# Side-chain choices for a minibinder against a GntR-type helix-turn-helix protein

The target is an HTH GntR-type domain-containing protein, possibly just one domain of it. The site combines a loop near its N-terminus with a neighboring helical surface, where hydrophobic side chains lie between two arginines.

Target sequence: MQTWDHQLPIYQQLADRLAARLLDGELTEGEPMPSVRALASRYLLNPLTVSRALQALDEDGLLETRRGLGIYVRPGARDRLRQAARERFLHNEWPALRDRLRRLGVTANDLKWEQ

The 90-residue starting minibinder: SVVRAMGRIFLLILRALREKGNYKGAREAEEDFADLKKFVEELIEQGKLTKEIADQLFENFVMFLVYEFKLSDELRDSAIEDFREWLRRQ

Modelled complex:
């Protein structure tokens, strides 16, 4: 079952999930994206919502449209996305997470790096 | 019919947009519902529409409209529950 945060636009949440699949290697550079209809079925969303998510990824330079062939993941998209996500995590998220871990007494031995 | 039930509840959303004077938004919402209707009809034709899928599709559609057009959380929750109530009677 897919769940969405009611406080945020669904199309942005879908775009974030597709970006995560690109980072994980589930979506491959140079290959076609699943169709709007396939994504609508998978995520149970109106096709227009799916189209706006794909447009957001395209505006971020991660996708390209090939006339008559569909939407493709651009070469280099994964590396660019990984770099941006790494910087965002280290600068914007890690300080708060580190403080929380410190307050809870979590040490390196409590963390499982390999799952 | 599932589509007719969705349509009746959608009309309440459409009325809310018109009462706010958002006539452009109301027209856009009508196009969005037409796309949902076509998609749901395709699922019915393929034998793929379940109550669970219909519930999720309509919930996500209502959430999209409420966010896109800055409608109230009360309208969102009411529309979602009205459709779920109808589904329980089927």
């Amino acid at each position: 079952m897919q769940t969405w945060d009611h406080q945020l636009p669904i199309y942005q949440q879908l775009a974030d999930r597709l970006a995560a699949r690109l980072l994980d290697g589930e979506l491959t550079e140079g290959e076609p994206m699943p169709s709007v209809r396939a994504l609508a079925s998978r995520y149970l969303l109106n096709p227009l919502t799916v189209s706006r998510a794909l447009q957001a990824l395209d505006e971020d330079g991660l996708l390209e449209t090939r006339r008559g062939l569909g939407i493709y993941v651009r070469p280099g998209a994964r590396d660019r996305l990984r770099q941006a996500a790494r910087e965002r995590f280290l600068h914007n998220e890690w300080p708060a997470l580190r403080d929380r871990l410190r307050r809870l007494g979590v040490t390196a031995n409590d963390l499982k790096w390999e799952q | 019919s599932v589509v007719r039930a969705m349509g009746r509840i959608f009309l309440l959303i459409l009325r809310a947009l018109r009462e706010k004077g958002n006539y452009k938004g109301a027209r856009e919402a009508e196009e969005d519902f037409a796309d949902l209707k076509k998609f749901v009809e395709e699922l019915i034709e393929q034998g793929k529409l379940t109550k669970e899928i219909a519930d999720q599709l309509f919930e996500n559609f209502v959430m999209f409209l409420v966010y896109e057009f800055k409608l109230s959380d009360e309208l969102r929750d009411s529309a979602i529950e009205d459709f779920r109530e109808w589904l329980r009677r089927q």

Binder helix 2 lies against target R37, A40, S41 and N46 through L48. Helix 3 covers target L44, L45 and the N-terminal loop, and also reaches R52. All structures here are models, and the effects on binding are predicted from them, not measured. Each trial is built on and compared with the current lead, meaning the best design so far.

## Helix 3 and the target's N-terminal loop

Trial 1 changes Y to E at position 67 of the binder, where the tyrosine rests against target L8 and P9. The variant is predicted to be a worse binder than the starting design, which remains the lead. No reliable bound arrangement emerges, so the glutamate's contacts are unknown. Plausibly, a charged group is a poor replacement for a ring on this nonpolar patch.

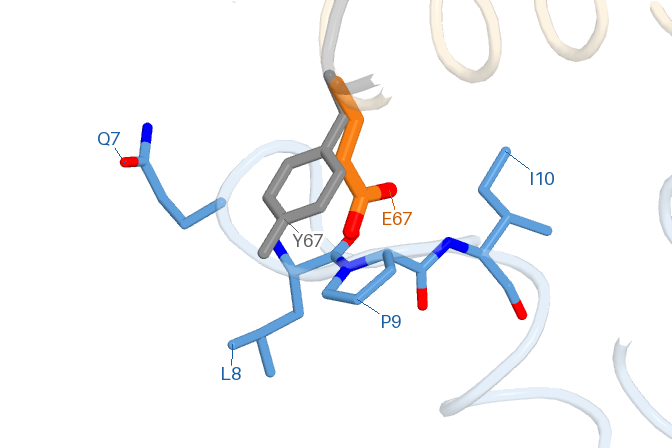
Y to E at position 67, overlaid on the earlier pose near target Q7, L8, P9 and I10, with the old side chain gray, the new one orange and target residues blue. In every panel, a dashed line is a polar contact in that particular model; some don't hold up in repeat predictions, and the text doesn't count them.

Trial 2 changes M to S at position 63, a turn earlier, where the methionine touches target W4, H6 and I10. The mutation seems inconsequential for predicted binding and is not kept. Serine retains only H6 of those partners but hydrogen bonds to it. Elsewhere, binder D35 gains contact with target P47 and a hydrogen bond to the L48 backbone, and binder E59 meets H6. These additions may offset the lost packing.

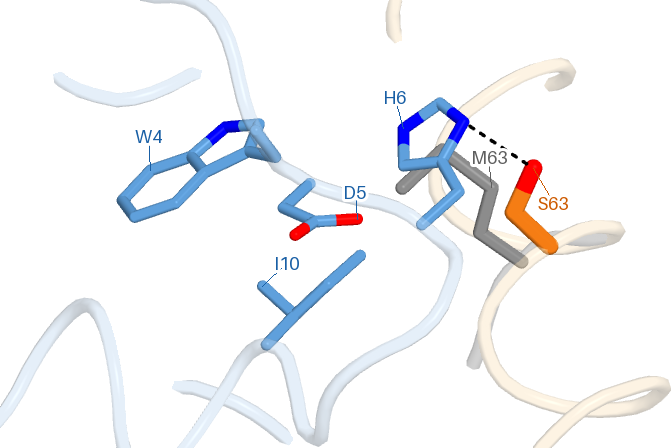
M to S at position 63, with target W4, D5, H6 and I10.

## The patch around target P47 and the adjacent loop

Trial 3 changes D to V at position 35 in helix 2, where the aspartate lies against target L48. For this variant, modelled association is strongly favored over the starting design, and it becomes the current lead. The valine sits on target P47, while binder F64, Y67 and R76 pick up contacts with target R52, Q7 and H6, respectively. The likely reason is that a carboxylate is costly to strip of water beside proline and leucine, whereas valine suits such neighbors.

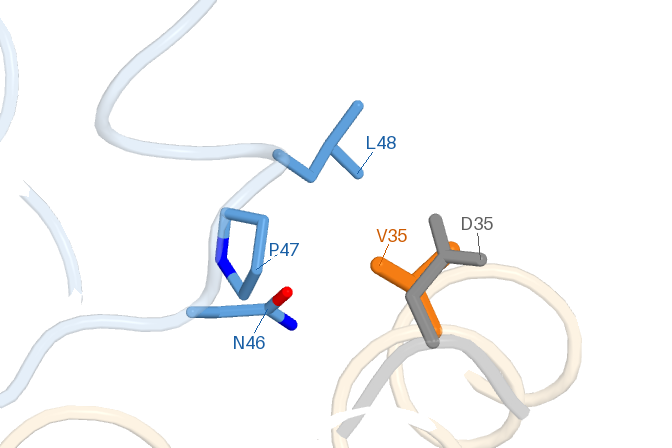
D to V at position 35, with target N46, P47 and L48.

Trial 4 combines D to K at position 32, Y to V at position 67 and E to L at position 68. Binder D32 touches target L48 and hydrogen bonds through its backbone to N46, Y67 covers target Q7 through P9, and E68 forms a salt bridge with target R52. Predicted binding is severely impaired, and the set is dropped. The model finds no convincing placement for the binder. Losing the ring, losing the salt bridge and adding positive charge near R52 could each contribute.

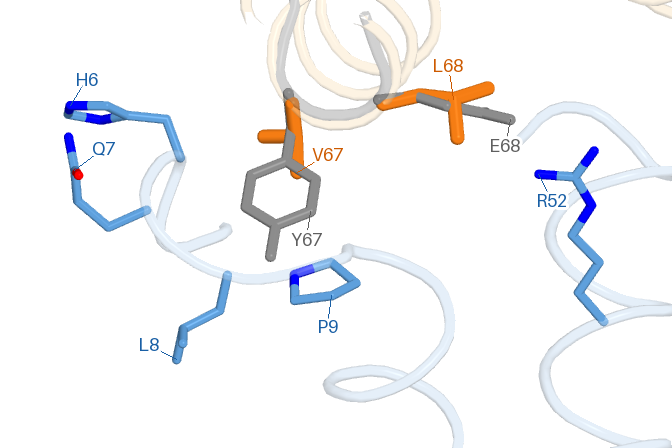
Y to V at position 67 and E to L at position 68, overlaid on the earlier pose with target H6 through P9 and R52.

Trial 5 changes I to H at position 9, D to Q at position 32 and M to I at position 63. Binder I9, in helix 1, has no consistent target contact, D32 meets target N46 and L48, and M63 meets W4, H6 and I10. Against the current lead, the computed outcome is strongly negative for binding, so the lead stands. There is no dependable complex to inspect. Histidine might disturb the binder's own fold, or branched isoleucine might fit poorly at the loop, but the trial cannot separate these effects.

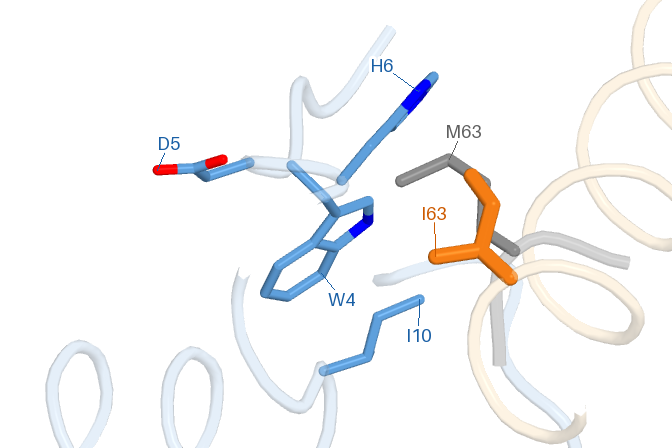
M to I at position 63, with target W4, D5, H6 and I10.

Trial 6 changes Y to F at position 67, removing the hydroxyl from the ring that covers target Q7, L8 and P9. Predicted affinity holds, and the lead is unchanged. Phenylalanine touches the same residues, although binder F64 loses its contact with target R52. The hydroxyl appears dispensable.

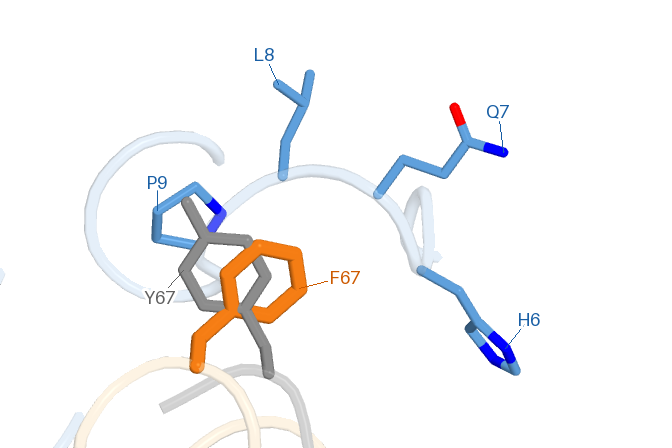
Y to F at position 67, with target H6, Q7, L8 and P9.

Trial 7 combines D to Q at position 32, Q to E at position 46 and Y to F at position 67. Binder D32 meets target N46 and L48, binder Q46 has no regular partner on the target, and Y67 lies on the loop. The variant is predicted to be a better binder than the current lead, and all three mutations are carried forward.

Q32 keeps the old contacts and adds a hydrogen bond to target N46, while binder E46 forms a salt bridge with target R37. F67 stays on the loop, and the contact between binder F64 and target R52 again disappears. Since F67 alone is neutral, the new polar interactions are the likelier explanation, though neither is tested separately.

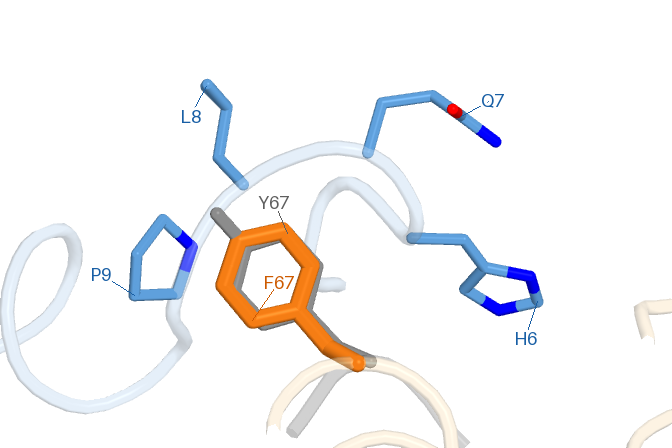
Y to F at position 67 in the combined variant, with target H6, Q7, L8 and P9.

## From outer helix 2 to the helix 3 face

Trial 8 changes A to Y at position 26, a helix 2 site with no persistent target contact. The larger side chain seems to make no difference to predicted binding and is not adopted. Tyrosine does not engage the target either, which probably explains the result. Binder R76 loses its contact with target H6 at no evident cost.

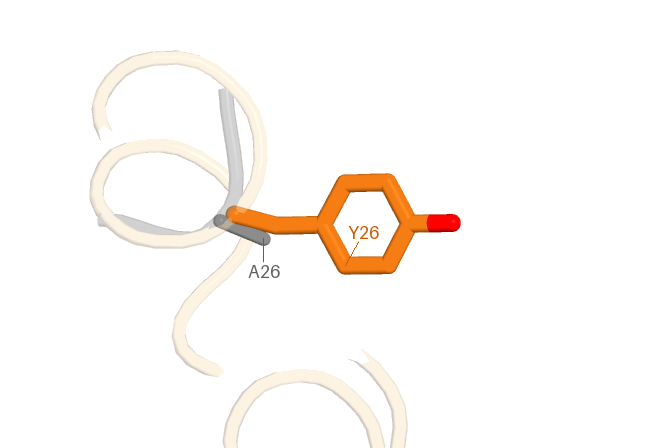
A to Y at position 26, with no target residue close enough to draw.

Trial 9 changes M to N at position 63, replacing the methionine against target W4, H6 and I10. Modelled association is on par with the current lead, so methionine stays. Like serine, asparagine touches and hydrogen bonds to H6, while binder R76 lets go of that histidine. A polar bond here can apparently stand in for broader nonpolar contact.

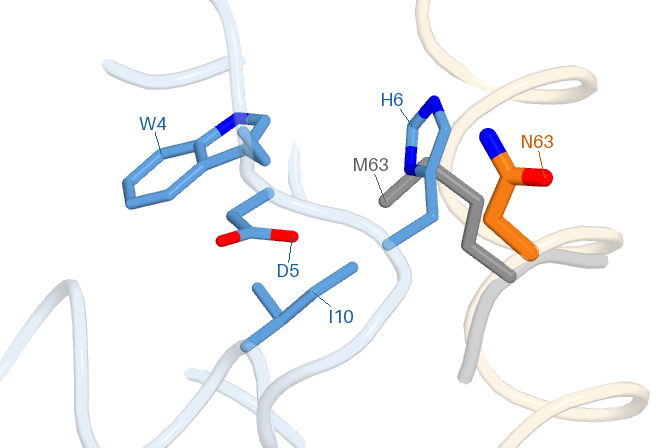
M to N at position 63, with target W4, D5, H6 and I10.

Trial 10 changes L to Y at position 57, where the leucine nestles against target L44 and L45. Predicted binding is preserved, and the lead keeps leucine. Tyrosine maintains both contacts and hydrogen bonds to the backbone of target A40, but binder I53 comes away from L44. The gain and the loss may cancel.

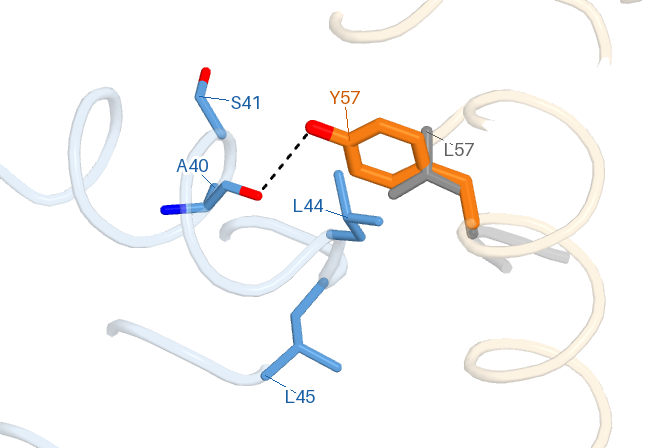
L to Y at position 57, with target A40, S41, L44 and L45.

Trial 11 changes N to M at position 60. The asparagine hydrogen bonds to the backbone of target L44 and leans on L45. The computed effect on binding is strongly negative, and the mutation is discarded. No trustworthy bound structure results. Methionine cannot reproduce the amide's hydrogen bond, which probably helps hold helix 3 in register, and its extra length may also crowd the site.

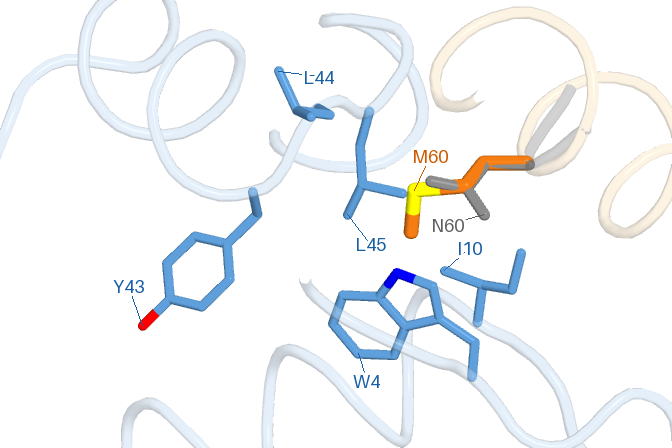
N to M at position 60, overlaid on the earlier pose with target W4, I10, Y43, L44 and L45.

## Around target N46, T49 and the interface rim

Trial 12 changes E to G at position 31, Q to E at position 32 and F to N at position 67. Binder E31 only grazes target L48, Q32 bonds to N46 and touches L48, and F67 covers Q7 through P9. With these mutations, expected affinity holds, and none is retained.

G31 still just brushes L48. E32 keeps the glutamine's contacts and adds a salt bridge to target R52, which binder F64 also touches again. N67 only skims target H6 and L8. The salt bridge may compensate for reduced loop packing, so a ring at 67 is not essential in every context.

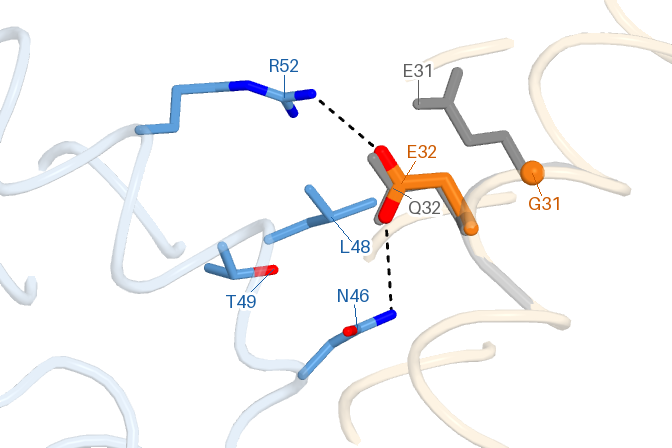
Q to E at position 32 and E to G at position 31, with target N46, L48, T49 and R52.

Trial 13 changes Q to V at position 32, where the glutamine touches target L48 and bonds to N46 through both backbone and side chain. The variant is predicted to be a far worse binder than the current lead and is set aside. Its placement on the target is uncertain. Unlike D, Q and E, valine has no polar tip, and its branching near the backbone may disturb the helix or the main-chain bond to N46.

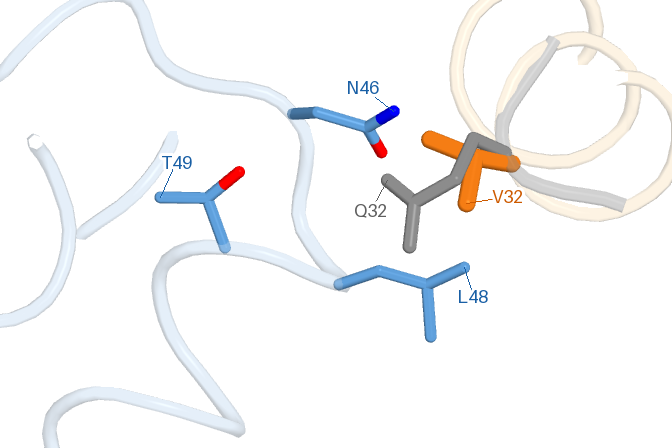
Q to V at position 32, overlaid on the earlier pose with target N46, L48 and T49.

Trial 14 changes E to D at position 59, shortening a helix 3 side chain that hardly reaches target H6. This appears inconsequential for computed binding, and glutamate stays. Aspartate makes no lasting target contact, so there was probably little to lose.

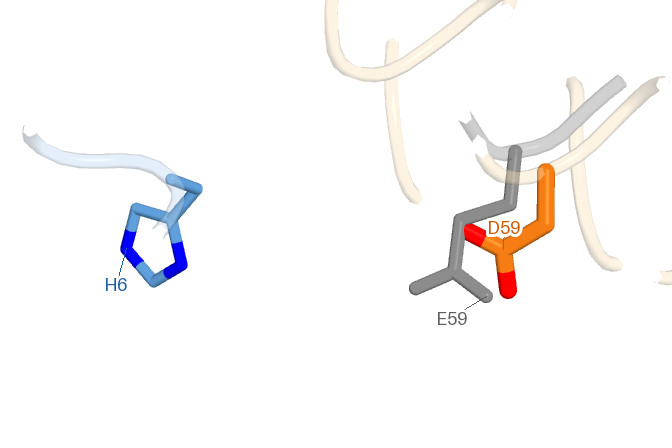
E to D at position 59, with target H6.

Trial 15 changes F to E at position 64 in helix 3, where the ring makes only glancing contact with target I10 and T49. Predicted association is favored over the current lead, and this variant takes its place. Glutamate packs against both residues and hydrogen bonds to T49. Binder Q32 gives up its side-chain bond to target N46, and V35 loses a contact with L48. The threonine hydroxyl likely gains a partner that phenylalanine could not supply, outweighing those losses.

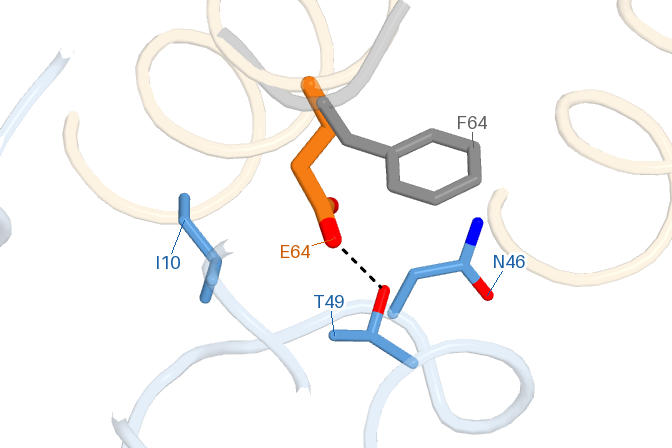
F to E at position 64, with target I10, N46 and T49.

Trial 16 changes Q to V at position 56, where the glutamine rests on target L44. Modelled binding is preserved, and the lead keeps glutamine. Valine still touches L44 and also reaches target M1, but contact with a potentially mobile chain end may be worth little.

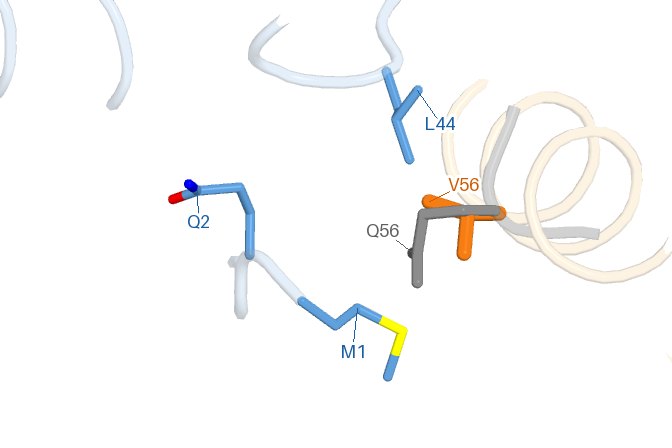
Q to V at position 56, with target M1, Q2 and L44.

## The whole interface

The best design overall comes from trial 15. It differs from the start by V35, Q32, E46, F67 and E64, has a confidently modelled interface, and is predicted to bind far better.

Final sequence: SVVRAMGRIFLLILRALREKGNYKGAREAEEQFAVLKKFVEELIEEGKLTKEIADQLFENFVMELVFEFKLSDELRDSAIEDFREWLRRQ

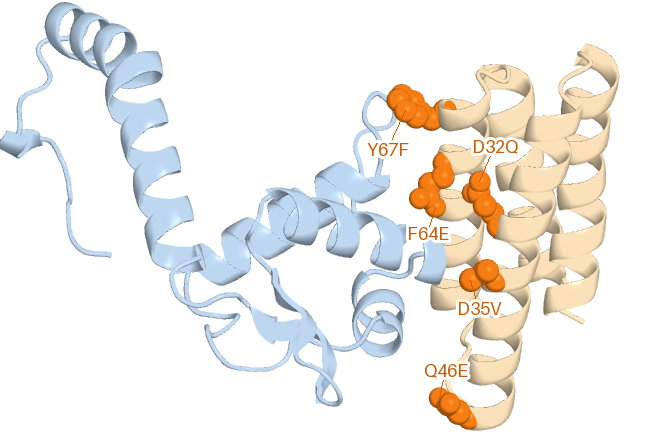
The final complex, with the target pale blue, the binder pale orange and side chains that differ from the start as orange spheres.

On binder helix 2, the predictions favor a small hydrophobic residue at 35 against target P47, the largest gain from a single mutation. Position 32 suits a polar or acidic side chain beside target N46. Acids at binder 42 and 46 pair with target R37, and F39 covers A40 and P47, though none of these three is tested alone.

On helix 3, they favor asparagine at 60 for the target L44 backbone and glutamate at 64 for T49. Leucine or tyrosine at 57 covers target L44 and L45, and phenylalanine or tyrosine at 67 covers the loop. E68 pairs with target R52, although its contribution is not isolated. Binder positions 26, 56 and 59 tolerate the replacements tried, and 63 accepts small polar residues that bond to target H6.

The predictions argue against methionine at 60, valine at 32, and an acid at 35 or 67. Overall, they favor nonpolar side chains on this target's prolines and leucines, with hydrogen-bonding partners kept for the polar groups between them.